Reading the interface of a minibinder for a Staphylococcaceae acetyltransferase

The target, an acetyltransferase from Staphylococcaceae: MILETNRLKLVPPAFTYVDTLFEIHHNPSNQKFNPKGPVESLEEFKASYLTEWIEHYKKYGFGYYVVILKEDYEPIGVCGLRYKDIKGETYLNIYYRIDSQKTKNGYVFEASTKVIEHVQELTNHQYKIVALTQEENIPSIKTAESLGLKRDSTFDNYQEQGNVYYFSE

The starting design, a 74-residue minibinder: MSREELIQKRALLMFLDFLEYLEEDELDSMTEEEYEKMLEMEEAALNGEVKDFDEFLEAEVDMIERIYAYRLRR

Backbone model:
Amino acid sequence: MILETNRLKLVPPAFTYVDTLFEIHHNPSNQKFNPKGPVESLEEFKASYLTEWIEHYKKYGFGYYVVILKEDYEPIGVCGLRYKDIKGETYLNIYYRIDSQKTKNGYVFEASTKVIEHVQELTNHQYKIVALTQEENIPSIKTAESLGLKRDSTFDNYQEQGNVYYFSE
Amino acid sequence: MSREELIQKRALLMFLDFLEYLEEDELDSMTEEEYEKMLEMEEAALNGEVKDFDEFLEAEVDMIERIYAYRLRR
Repeated sequence: MILETNRLKLVPPAFTYVDTLFEIHHNPSNQKFNPKGPVESLEEFKASYLTEWIEHYKKYGFGYYVVILKEDYEPIGVCGLRYKDIKGETYLNIYYRIDSQKTKNGYVFEASTKVIEHVQELTNHQYKIVALTQEENIPSIKTAESLGLKRDSTFDNYQEQGNVYYFSE
Repeated sequence: MSREELIQKRALLMFLDFLEYLEEDELDSMTEEEYEKMLEMEEAALNGEVKDFDEFLEAEVDMIERIYAYRLRR
């Protein structure tokens, strides 16, 4: 199912976008705060990222969406929600990555707001939203805060040193 | 490259990637109507003659979701 905003189309994850999605995850400027660094190979991206995104979408009817500009149909990134278990509870984990040359246009906020609205309706508002990021990743933190998420310091450094967790409500 | 030329190139690349993703048993499982729609999309994309890219994108997403439903059930 395609989701639509004023400037964006949000489409299901598919291998038809693999080159764009790989480039975003391979480019060091997009992965500055990833402790494991950028994805090194197309094969790793396919096997460890894109395949899992597709499987989640197949199973649940929602997941991470490819973000497409309506202006020229350029694919510019990915934004979405997947189920994630944290400390024995189930959450909707929000994820967003766009081309570094497309930042500061409000696209992540526009896409995230639409995905949250859609998925919360599908799931009958049963699950809190969570964003997790490195504490040095100020842009990602500001995005989480703009979406109304709040830090819960009892989750600081859970599973990885420097991870911080932001939750709806 | 003009906006229109860029959009036609994106439609072509998107359709060619879809064909690479499609498996033989999925192709064999198509109805006559689905197959004819796919051929119509192919002809438009190959000739740079996609008239409505929103409709083209919707049709490709419908085909992708059909494939996902098929693979989930087998």

The binder meets the site with two helices. From helix 1, R3, I7 and R10 reach the target loop spanning E71 to E74, while D17 and Y21 lie against target T16 and F15. From helix 4, L57 and V61 cover a patch formed by target I2, K9, V11 and P12, with polar contacts from binder D54, E65 and Y68 on either side. All structures and binding outcomes here are computed, and none has been tested by experiment.

Would the F53I candidate be predicted to bind more weakly than the starting design, or more strongly?

Result: Probably neither; the two are roughly equal. Binder F53, in helix 4, rests against target Y73, and isoleucine does too, so an aromatic ring seems unnecessary here. The starting design remains the running best.

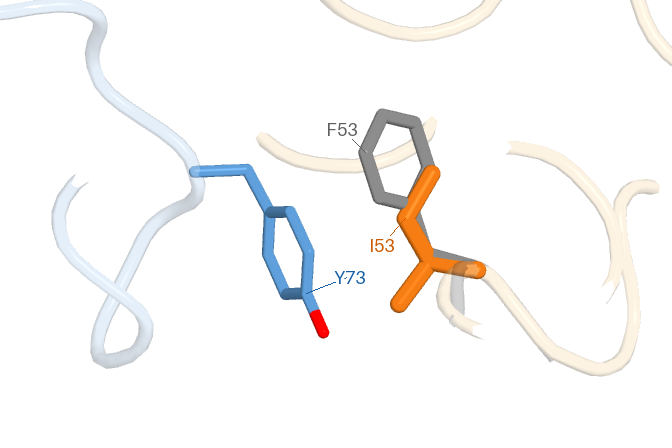
F53I beside target Y73, with the old side chain gray, the new one orange and target residues blue. The close-ups each come from a single predicted structure, whose polar contacts are dashed; only those that persist from model to model count as bonds in the text.

Is it true that R3Q with L57I would leave predicted binding unaffected?

Result: No, it would drop. In helix 1, glutamine still touches target D72 but loses the arginine's hydrogen bond to the backbone of target E71. In helix 4, isoleucine gives up the leucine's contacts with target I2, K9 and V11 and meets Y73 instead. Binder D17 and E58 also end up near like charges, target D19 and E4. Either swap could be responsible, and neither is kept.

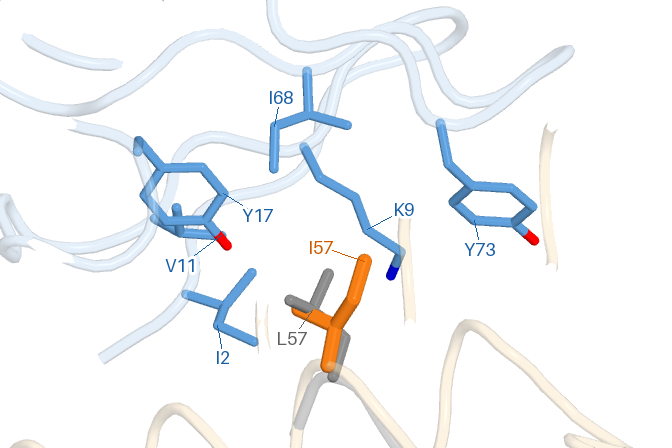
L57I with target I2, K9, V11, Y17, I68 and Y73.

What is the expected affinity change for I64H?

Result: A large decrease. Binder I64, in helix 4, sits against target A14. Histidine keeps that contact and adds a hydrogen bond to target T16, but binder L57, V61 and E65 lose touch with target K9, V11 and P12, respectively. The polar ring may disturb the seating of the helix, costing more than the new bond repays. The swap is dropped.

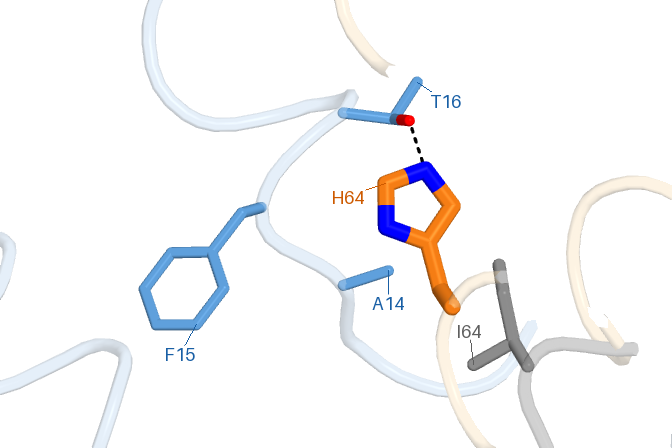
I64H with target A14, F15 and T16.

Would ordering L57F with E65R be expected to give me a better binder than I have now?

Result: No, a much worse one. The candidate cannot be placed reliably on the target, so its contacts are unknown. In the running best, binder E65 in helix 4 hydrogen-bonds to target Y57 and the backbone of target M1. Arginine reverses its charge and cannot accept such bonds, while phenylalanine adds bulk two turns away. The pair, whose effects cannot be separated here, is discarded.

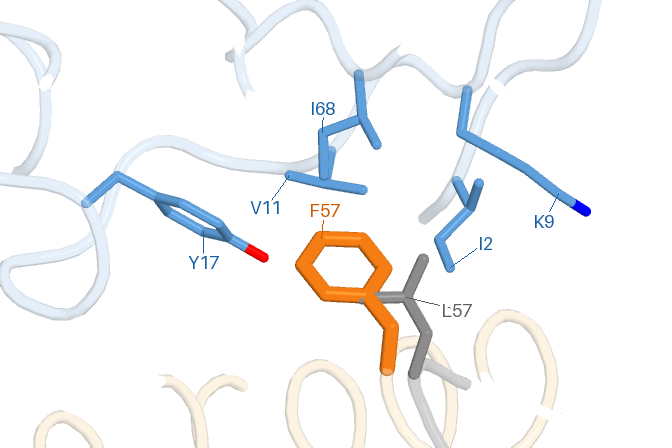
L57F, laid onto the earlier design's pose, with target I2, K9, V11, Y17 and I68.

Is it correct to say that L57Y with E65L outperforms the running best in predicted binding?

Result: Incorrect; it falls far short. Again, no trustworthy bound arrangement emerges. Tyrosine brings a large ring and a hydroxyl to the patch that binder L57 covers, and leucine cannot make the side-chain hydrogen bonds of binder E65. Both are plausible liabilities, and the starting design stays.

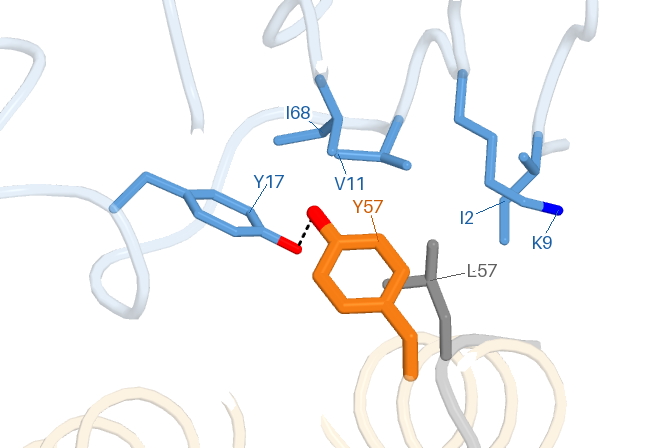
L57Y with target I2, K9, V11, Y17 and I68.

Would I7V with R10N be predicted to bind more weakly than the running best, or more strongly?

Result: More weakly, most likely. Both swaps shorten side chains in helix 1. Valine keeps the contact with target Y73 but no longer reaches D72. Asparagine trades the arginine's salt bridge and backbone hydrogen bond with target D72 for a bond to the backbone of target Y73. Losing hold of this acidic loop is a likely cause, though the blame cannot be divided. Neither swap is kept.

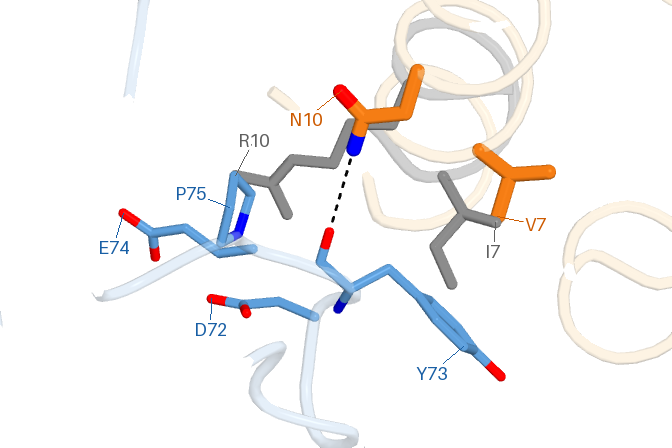
R10N and I7V with target D72, Y73, E74 and P75.

Is it true that L57H would leave computed binding unaffected?

Result: No, it would drop sharply. Histidine forms a hydrogen bond to target Y17 but abandons target I2, K9 and V11, and binder V61 also loses target V11. A polar ring appears to be a poor substitute for leucine on this largely nonpolar patch. Leucine stays.

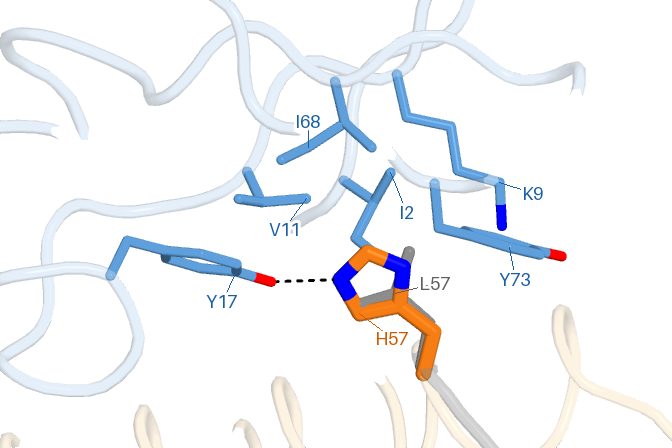
L57H with target I2, K9, V11, Y17, I68 and Y73.

What is the expected affinity change for Y70L?

Result: An increase. Binder position 70, in helix 4, has no lasting contact with the target as either tyrosine or leucine, so the contacts do not explain the gain. Leucine favors helices and might help the binder's own fold, but that is conjecture. This candidate becomes the running best.

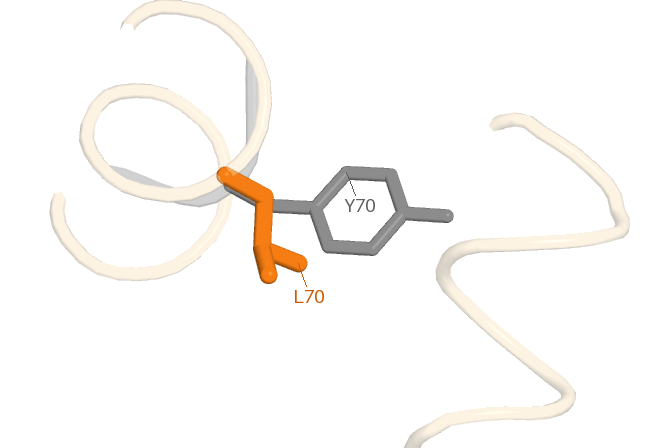
Y70L, with no target residue close enough to be drawn.

Would ordering I64L give me a better predicted binder than I have now?

Result: No, an equivalent one. Leucine only grazes target P13 and A14, where isoleucine sits against A14. Given the histidine result, this position seems to care more about aliphatic character than exact shape. Binder I64 is retained.

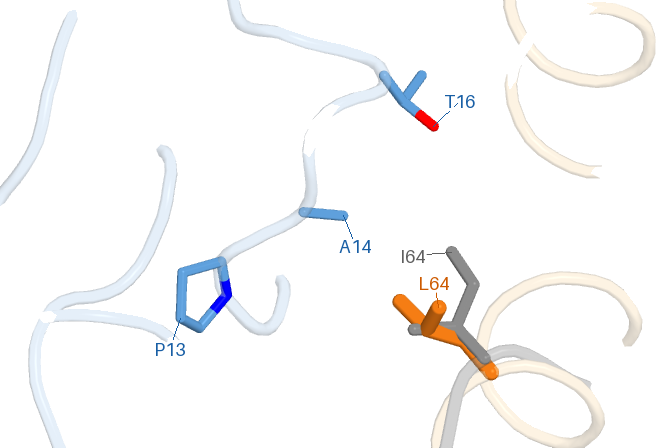
I64L with target P13, A14 and T16.

Is it correct to say that L57F, on its own, outperforms the running best in modelled binding?

Result: Incorrect; it underperforms. The ring keeps target K9 and V11 and reaches Y17, I68 and Y73, but loses target I2. Touching more residues need not mean fitting better, and leucine's shape probably suits this patch best. The milder loss suggests that E65R added to the earlier pair's damage, although Y70L is now present too. The swap is dropped.

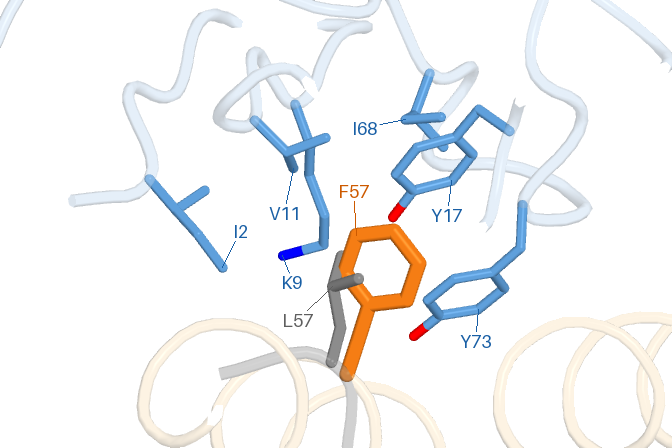
L57F with target I2, K9, V11, Y17, I68 and Y73.

Would D17N be predicted to bind more weakly than the running best, or more strongly?

Result: More strongly, most likely. Binder D17, in helix 1, lies against target T16 with the acidic D19 nearby. Asparagine keeps that contact and adds hydrogen bonds to target D19 and the backbone of target T16. The likely benefit is that a similarly sized amide sheds the negative charge and can donate hydrogen bonds. D17N joins Y70L in the running best.

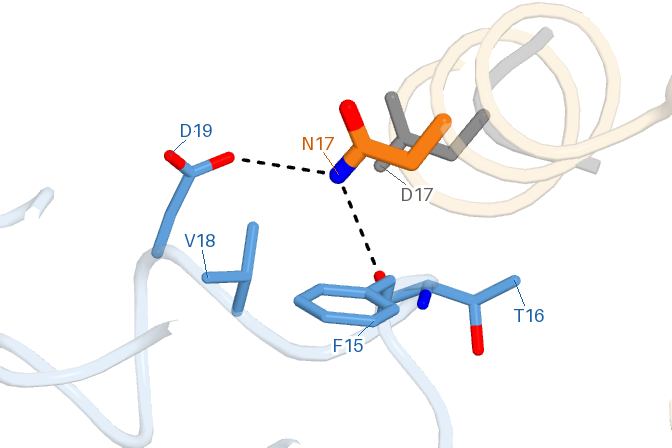
D17N with target F15, T16, V18 and D19.

Is it true that S2T with M14T would leave predicted binding unaffected?

Result: No, it would rise. Binder position 2, in a loop, makes no persistent target contact before or after. In helix 1, the smaller threonine touches target Y17 just as methionine does. Elsewhere, binder D54 gains a backbone hydrogen bond with target Y73, while binder L57 loses target I68 and binder E65 loses target P12. These shifts give no clear explanation, and neither swap can be credited alone. Both are carried forward.

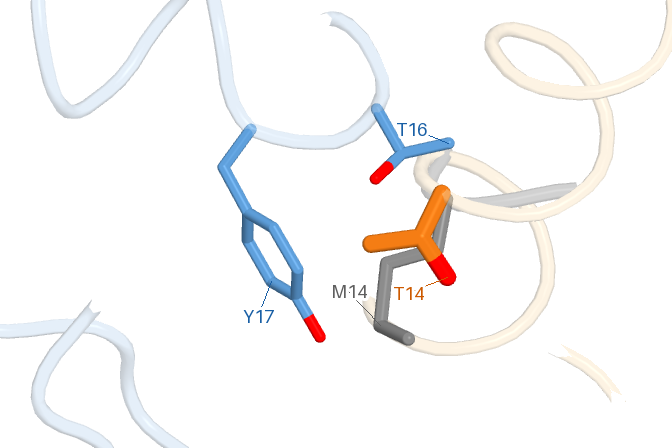
M14T with target T16 and Y17.

What is the expected affinity change for L13I?

Result: None to speak of. Either side chain, in helix 1, only brushes target D19. The hydrogen bond from binder N17 to target D19 disappears at no evident cost, hinting that this bond is not the main value of N17. The running best is unchanged.

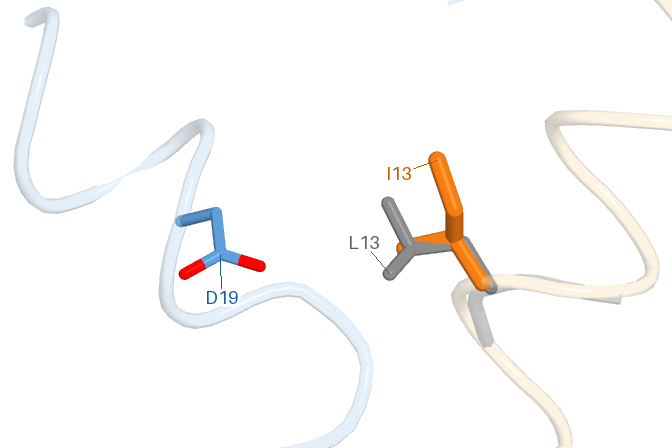
L13I beside target D19.

Would ordering R10Y be expected to give me a better binder than I have now?

Result: No, a far worse one. Tyrosine leans against target Y17 and P75, giving up the arginine's salt bridge and backbone hydrogen bond with target D72 and its contact with target E74. Binder N17 also loses its bond to the backbone of target T16. Together with the asparagine candidate, this suggests that the acidic loop wants a long, positively charged partner. Arginine stays.

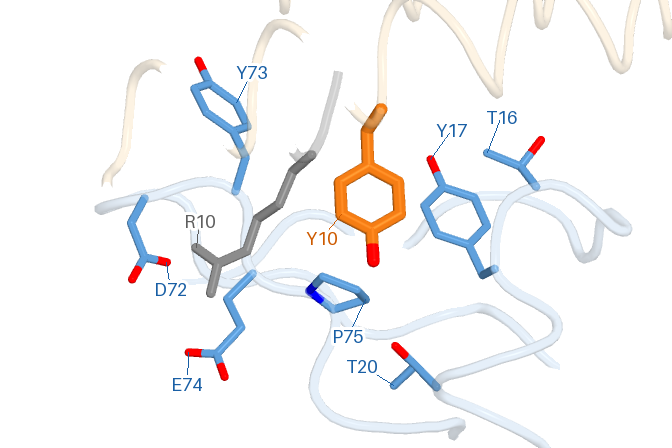
R10Y with target T16, Y17, T20, D72, Y73, E74 and P75.

Is it correct to say that Y21R with E60D outperforms the running best in predicted binding?

Result: Incorrect; it underperforms by a wide margin. In helix 1, arginine still meets target F15, but offers that ring a charged chain in place of an aromatic partner. In helix 4, the shorter aspartate loses the glutamate's faint contact with target Y17. Binder T14 also loses target Y17, and binder N17 and D54 each lose a hydrogen bond. Either swap may contribute, and neither is kept.

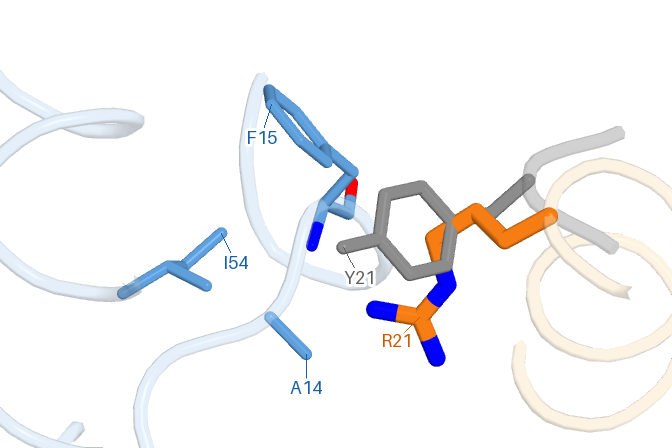
Y21R with target A14, F15 and I54.

The best design overall carries S2T, M14T, D17N and Y70L. It is predicted to bind far better than the start, with a confidently modelled interface.

Its sequence: MTREELIQKRALLTFLNFLEYLEEDELDSMTEEEYEKMLEMEEAALNGEVKDFDEFLEAEVDMIERIYALRLRR

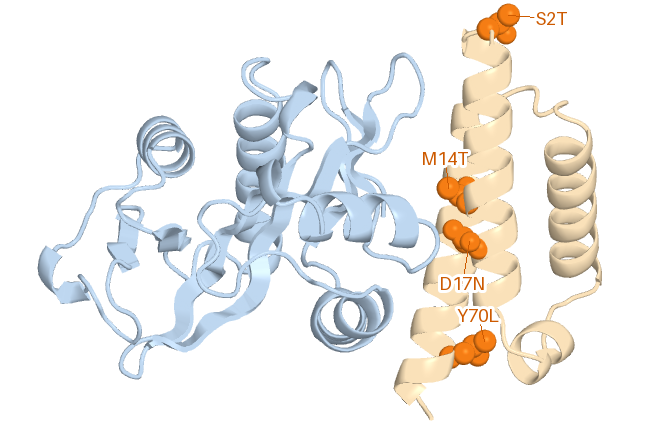
The final complex, with the target pale blue, the binder pale orange and the side chains that differ from the start as orange spheres.

For this target, the predictions favor a nonpolar center on helix 4: leucine at binder position 57 against target I2 and V11, valine at 61 beside it, and isoleucine or leucine at 64 near target A14. Position 53 accepts phenylalanine or isoleucine against target Y73. On helix 1, they favor arginine at 10 for target D72 and neutral asparagine at 17 near target T16 and D19. Leucine at 70 and the threonine pair at 2 and 14 also help, for unclear reasons.

Binder R3, I7, Y21, E60 and E65 are sensible to keep, though they were changed only in pairs. Binder D54, which forms a salt bridge with target K9, and binder Y68, which rests against target I54, Y57 and K58, support the modelled interface but, like V61, were never varied. The predictions argue against rings at binder position 57, histidine at 64, removing the positive charge at 10, and trading nonpolar packing for an isolated hydrogen bond.